Biochemist: The target is a bacterial PKD domain-containing protein: MRANAACGVSRLFQCARVDRVRRHDSDHGFAAPAPAPAPAPPPVTPSVTITSHLISGGPGTARQEWGFTATCNVTCTSYDWDFGDGATSFDSRADEQHAYTKKGKFRVTVTAKRSTSGGDPIVGTLDITIQ

The starting minibinder is: SPPYTAIKFTNKKGRRVELIMYTDDPLIIEFVKELIRLYKNGEVEKVLELRRELEKEGKRLWLRIRLGGMEYTALHPLTAKEIKETVKELVVNQ

Backbone model:
Amino acid sequence: MRANAACGVSRLFQCARVDRVRRHDSDHGFAAPAPAPAPAPPPVTPSVTITSHLISGGPGTARQEWGFTATCNVTCTSYDWDFGDGATSFDSRADEQHAYTKKGKFRVTVTAKRSTSGGDPIVGTLDITIQ
Amino acid sequence: SPPYTAIKFTNKKGRRVELIMYTDDPLIIEFVKELIRLYKNGEVEKVLELRRELEKEGKRLWLRIRLGGMEYTALHPLTAKEIKETVKELVVNQ
């Protein structure tokens, strides 16, 4: 008896197509432009900072969606996010979104990774209060 | 509304996977995180201990998965064994 469409994950699951979400402008092609001038090496300790903004919901709502942006002062290639409520995003971009469904104070942590030759990962944090 | 915890990751085939876990239990959450690390990087030390603890307490997980434009909803709450099998499939084979 095969009532469902091909469902590649496991017999433990039923599957459905989801609506395609709007893509972000960060999805760029890889055309080869003219070489940029060599940048001066940074004279400072590598760092990453996090900024945040509310996307939807607000104080008292059951769900608040927040956007987060990681800014490195050196070249970073990928980002691991910990949103402080148990949720995470691994191997993500500098911009990430997360919905909070619990009130309280959370520490958002980003670990910005560099190329294999670029040095150790860089950690940044931001404390956020969800009311 | 029931709590949920989201985990997003890139699997070994380069695809983005989102796990929507209907739980706030830190034991279940850490077990899933350690399984992803295990199947991506081979880091096994915590997984065996966490599995034992989940099994001892009889903990189960309602899970939803988003991958490749599809959404997969668990037909029953998953045991620790079923969680392990599912995460392995998502990290390695999908």

Every structure and every gain, loss or neutral effect here is computed rather than measured.

The first trial is Y72L, in binder strand 4, where the tyrosine rests against target C7, V9, F13 and C15. What happens?

Structural biologist: It is predicted to bind worse, and no reliable pose emerges. Leucine may be too small to cover that hydrophobic patch.

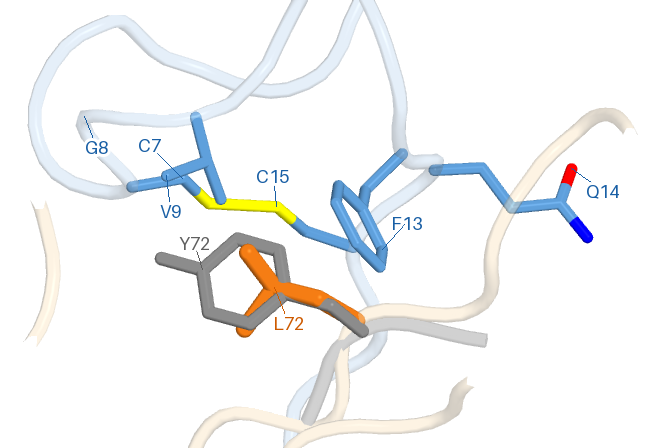
Binder mutation Y72L, with the old side chain gray, the new one orange, and target C7, G8, V9, F13, Q14 and C15 blue. Here and below, any dashes link polar atoms that lie close in one sampled model; the discussion ignores those that don't recur across predictions.

Biochemist: What about N41Y, in binder helix 1? The asparagine has no consistent target contact.

Structural biologist: The calculation favors it, so it becomes the current lead. Y41 hydrogen-bonds to target D91, probably thanks to its longer reach, and binder K33 and R37 now lean on target F90.

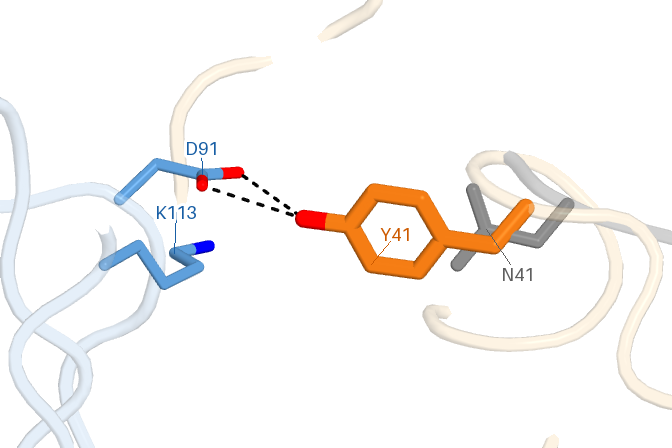
N41Y with target D91 and K113.

Biochemist: And Y72W, replacing the tyrosine on that C7, V9, F13 and C15 patch of the target?

Structural biologist: It is expected to hurt. W72 finds no stable contact, and binder R16 loses its bonds to the target backbone. With smaller and larger replacements both disfavored, tyrosine's shape seems to matter.

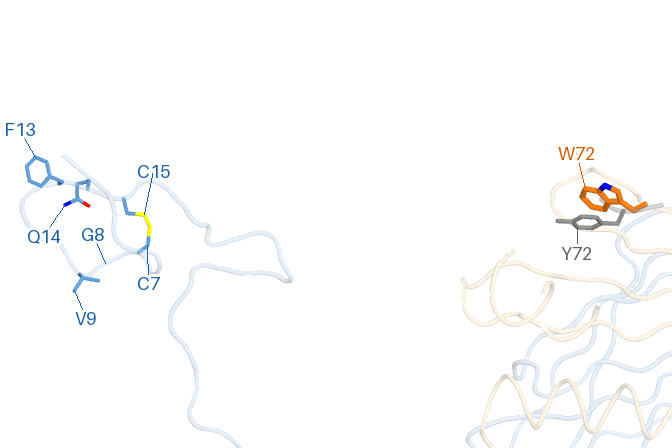
Y72W with target C7, G8, V9, F13, Q14 and C15.

Biochemist: Binder T5, in strand 1, touches target G86 and A87. How does T5S fare?

Structural biologist: It is strongly disfavored, leaving the binder's placement uncertain. Serine keeps the hydroxyl but lacks the methyl, which may support both the packing and the strand conformation.

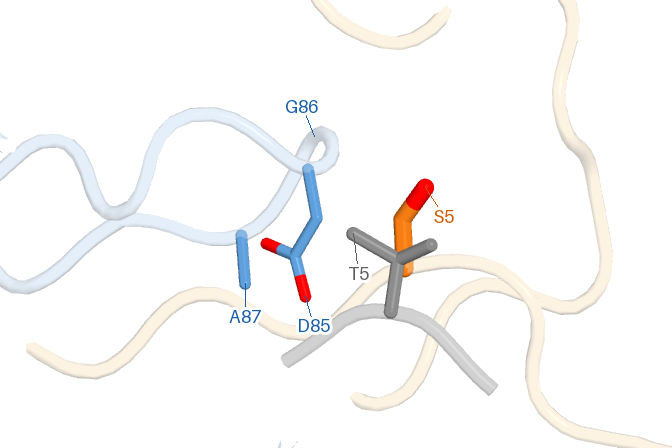
T5S with target D85, G86 and A87.

Biochemist: Next is R16D+L75Y. Binder R16, in strand 2, hydrogen-bonds to target S89, F90 and D91 and pairs with E96. Loop residue L75 contacts target L12, F13 and Q14.

Structural biologist: Predicted binding is far worse, with no dependable pose. Aspartate could be repelled by the target's nearby acids, but the two effects cannot be separated.

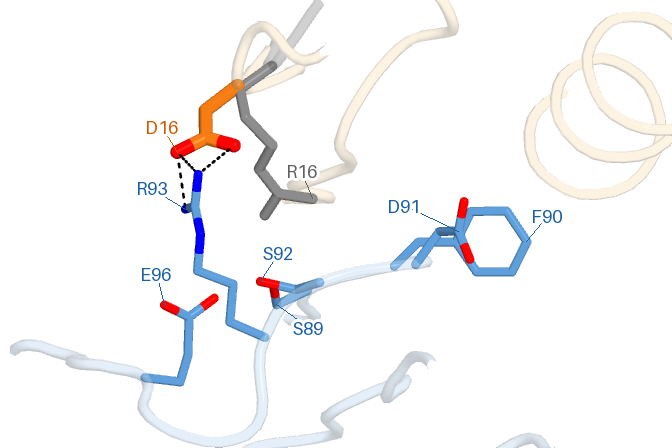
R16D with target S89, F90, D91, S92, R93 and E96.

Biochemist: What about L75S alone, changing the leucine that lies against target L12, F13 and Q14?

Structural biologist: It is expected to hurt badly. The new contacts are unresolved, but a small polar side chain presumably cannot replace leucine against hydrophobic neighbors.

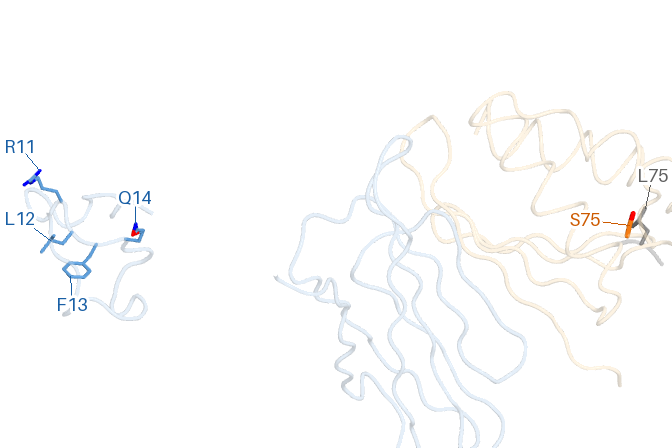
L75S with target R11, L12, F13 and Q14.

Biochemist: And E18G+T86N? Binder E18, in strand 2, has no regular target partner, while T86, in helix 3, touches target F13.

Structural biologist: The calculation strongly disfavors the pair and settles on no clear arrangement. Glycine might loosen the strand, or asparagine might suit the aromatic ring poorly.

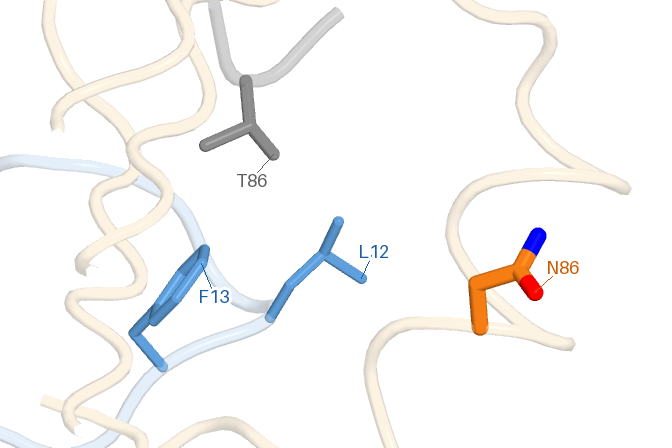
T86N, overlaid on the earlier design's pose, with target L12 and F13.

Biochemist: Binder F9 in strand 1 and I36 in helix 1 both press against target F90. What does F9M+I36Y do?

Structural biologist: It is predicted to bind much worse, without a trustworthy pose. Removing one ring and adding another may distort the fit around F90, though either mutation could be responsible.

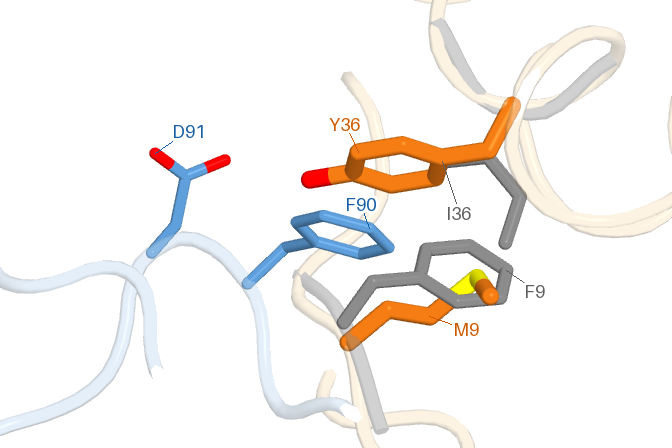
F9M+I36Y, overlaid on the earlier design's pose, with target F90 and D91.

Biochemist: Then K8A+R51K. Binder K8, in strand 1, pairs its backbone with target T88 and F90, contacts S89 and Q97, and forms a salt bridge with E96. Binder R51, in helix 2, has no lasting target contact.

Structural biologist: That is strongly disfavored, and the pose is uncertain. Alanine can still make backbone bonds, so losing lysine's side chain is a plausible cause, although R51K may contribute.

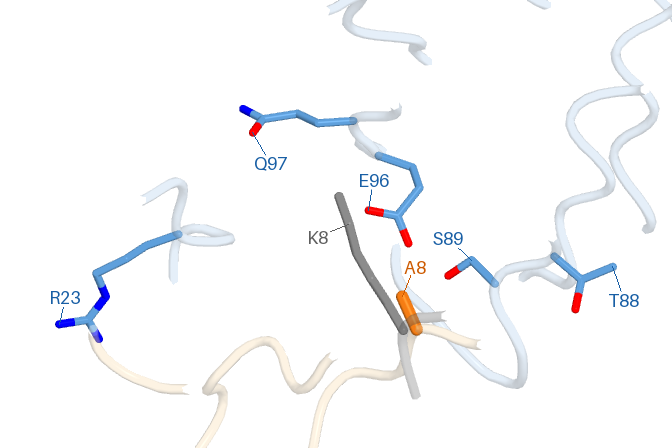
K8A with target R23, T88, S89, E96 and Q97.

Biochemist: How about R15Y+K33N? Binder R15, in strand 2, lacks a consistent partner. K33, in helix 1, bonds to the target's G86 backbone and touches T88 and F90.

Structural biologist: The pair is predicted to bind far better and joins N41Y in the current lead. N33 keeps the G86 bond and adds one to target T88, which its short amide may suit. Binder Y41 gains a bond to target D80, while binder K8 loses its links to target E96 and Q97. Y15 makes no stable contact, but neither mutation can take sole credit.

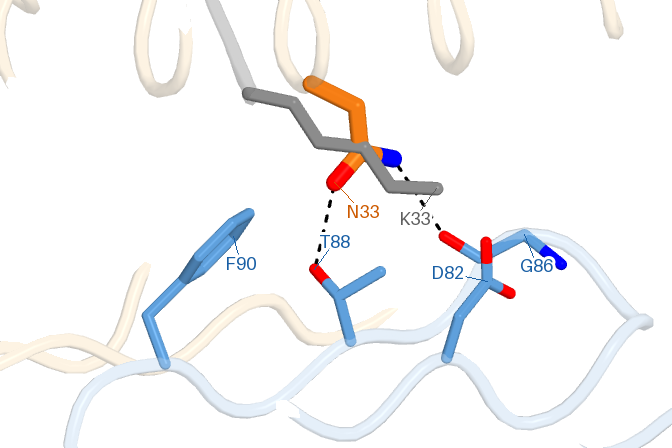
K33N with target D82, G86, T88 and F90.

Biochemist: And I36L, at the helix 1 isoleucine resting on target F90?

Structural biologist: The calculation is essentially neutral, so the current lead keeps isoleucine. Leucine also touches F90, suggesting that either aliphatic shape fits.

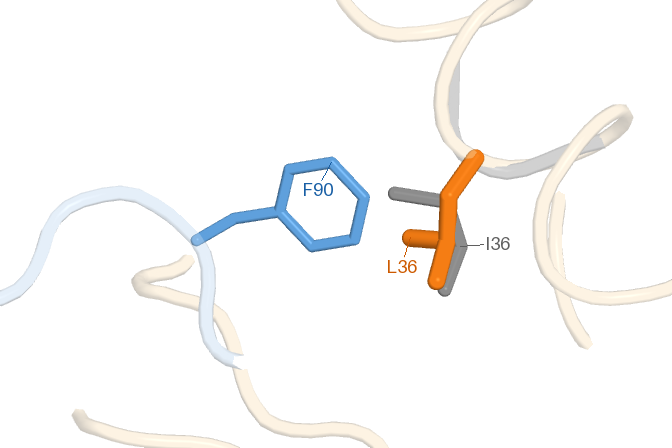
I36L with target F90, the old binder overlaid on the new pose.

Biochemist: Next is R16Q+K40L. Binder R16 bonds to target S89, F90 and D91, and binder K40, in helix 1, forms a salt bridge with that D91.

Structural biologist: It is expected to hurt greatly. Q16 holds no steady contact, and L40 lies against target F90 instead. Losing either positive charge near D91 could explain it.

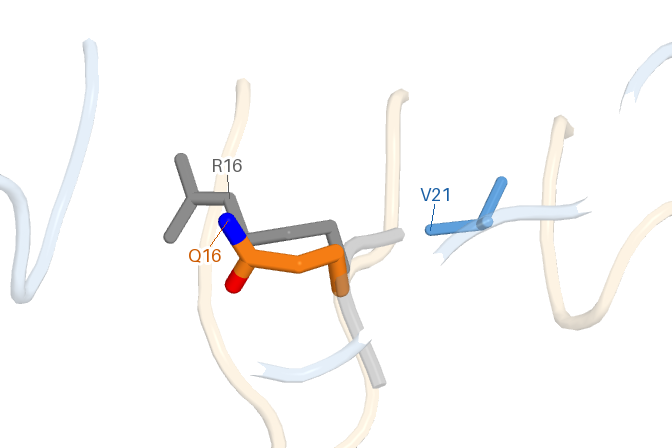
R16Q with target V21, the old binder overlaid on the new pose.

Biochemist: In the current lead, Y41 hydrogen-bonds to target D80 and K113. What about Y41F?

Structural biologist: Predicted binding is far worse. F41 touches target F90 but makes neither bond. Only the hydroxyl is removed, so it probably supplies much of tyrosine's value here.

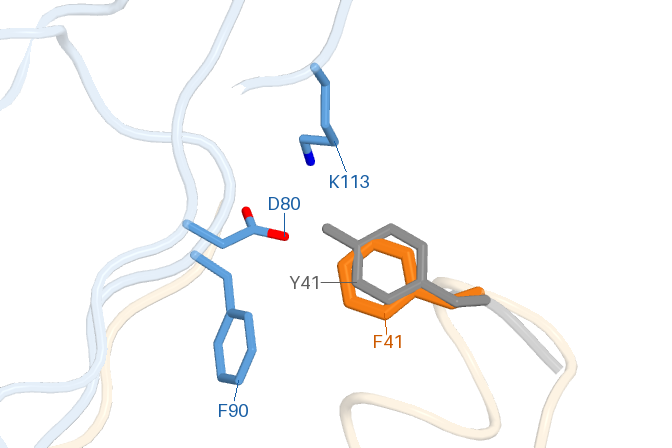
Y41F with target D80, F90 and K113, the old binder overlaid on the new pose.

Biochemist: And R16M+N33Y? The arginine bonds to target S89, F90 and D91, the asparagine to target G86 and T88.

Structural biologist: The calculation strongly disfavors this and cannot place the binder reliably. Methionine lacks arginine's hydrogen-bond donors and tyrosine may crowd the site, so either could be responsible.

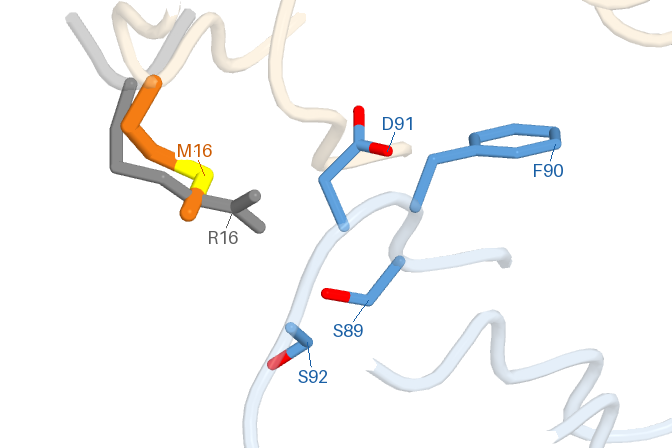
R16M, overlaid on the earlier design's pose, with target S89, F90, D91 and S92.

Biochemist: What of F9Y+Y41E? The phenylalanine touches target F90, and the tyrosine bonds to target D80 and K113.

Structural biologist: It is predicted to bind much worse. Y9 still meets F90, but E41 puts a negative charge near target D80. Repulsion is a likely factor, though F9Y's share is unknown.

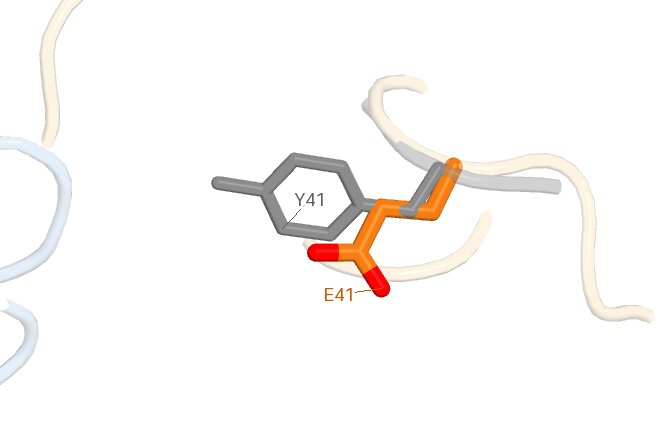
Y41E, the old binder overlaid on the new pose, with no target residue near enough to draw.

Biochemist: Binder I7, in strand 1, also contacts target F90. How does I7L fare?

Structural biologist: It is expected to hurt severely. L7 only grazes target G86 and T88, and binder N33 loses its G86 bond. Isoleucine's branching near the backbone may hold this strand in position.

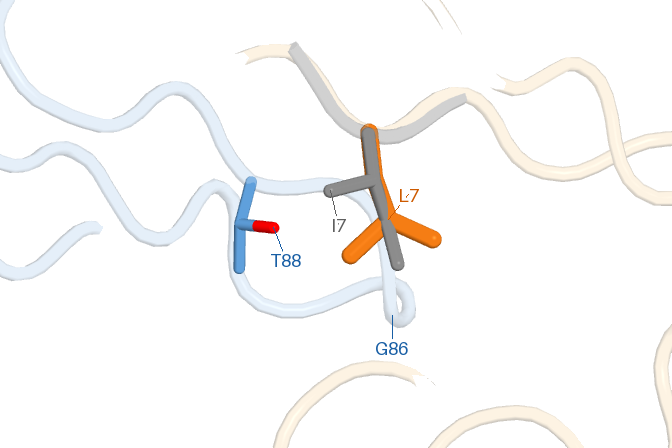
I7L with target G86 and T88, the old binder overlaid on the new pose.

Biochemist: And K40Y, replacing the lysine paired with target D91?

Structural biologist: The calculation disfavors it. Y40 rests against target F90 and D91, but that packing apparently does not make up for the salt bridge.

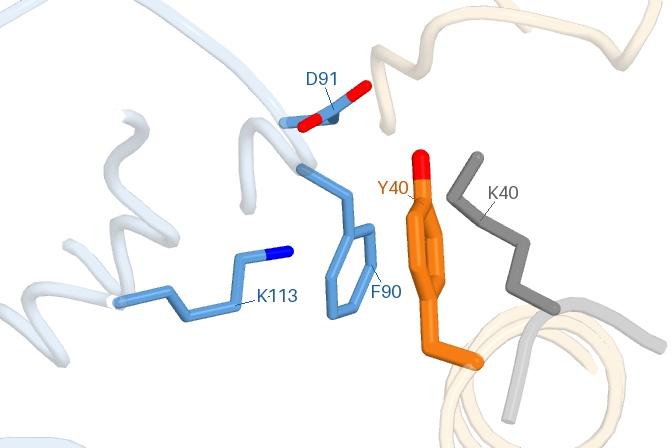
K40Y with target F90, D91 and K113, the old binder overlaid on the new pose.

Biochemist: Binder A6, in strand 1, pairs its backbone with target T88. What does A6W do?

Structural biologist: Predicted binding is about the same, so alanine stays. The backbone bond persists and the ring adds no contact, which probably explains the indifference.

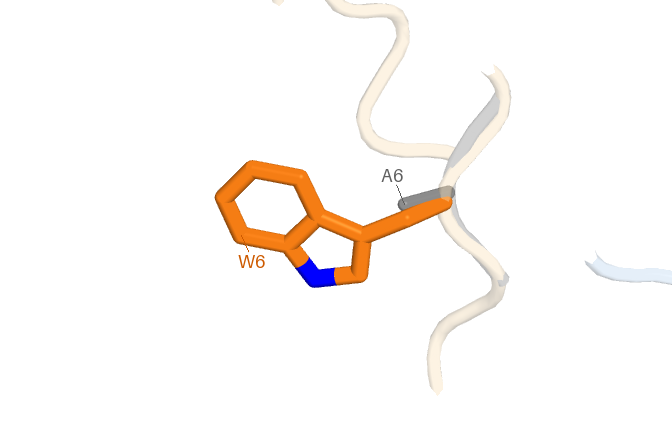
A6W, the old binder overlaid on the new pose, with no target residue near enough to draw.

Biochemist: Which design comes out best?

Structural biologist: The one carrying R15Y+K33N+N41Y, which has a confidently modelled interface and is predicted to bind far better than the start: SPPYTAIKFTNKKGYRVELIMYTDDPLIIEFVNELIRLYKYGEVEKVLELRRELEKEGKRLWLRIRLGGMEYTALHPLTAKEIKETVKELVVNQ

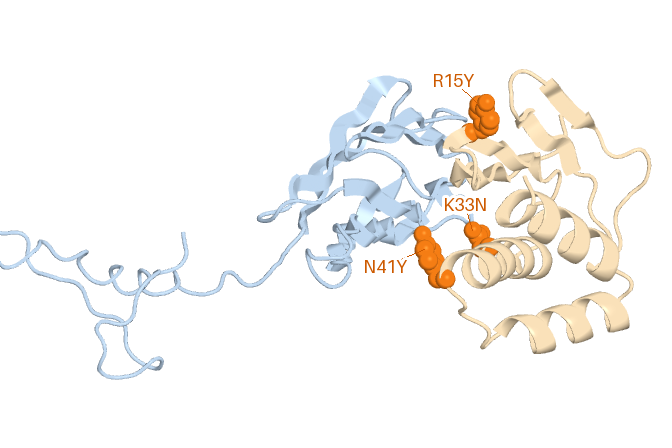
The whole final complex, with the target pale blue, the binder pale orange, and side chains that differ from the start as orange spheres.

Biochemist: So what does this target want from a binder?

Structural biologist: The predictions favor a binder strand that pairs with the backbone of target T88 and F90 through A6 and K8, with beta-branched T5 and I7 alongside. Hydrophobic binder residues I7, F9 and I36 surround target F90, and position 36 also accepts leucine.

Around that core, they favor matched polar groups: binder Y41's hydroxyl for target D80 and K113, and a positive K40 for target D91. The best model also has binder N33 bonding to target G86 and T88, and binder R16 to target S89 through D91, although those two positions change only in paired mutations. Binder R37 pairs with target D82 but is never varied.

The calculations argue against removing those polar groups and, less directly, against placing acids near target D80 or D91. They also favor keeping binder Y72 and L75, which cover the patch around target F13 in the starting model, even though that patch is not among the final model's firm contacts.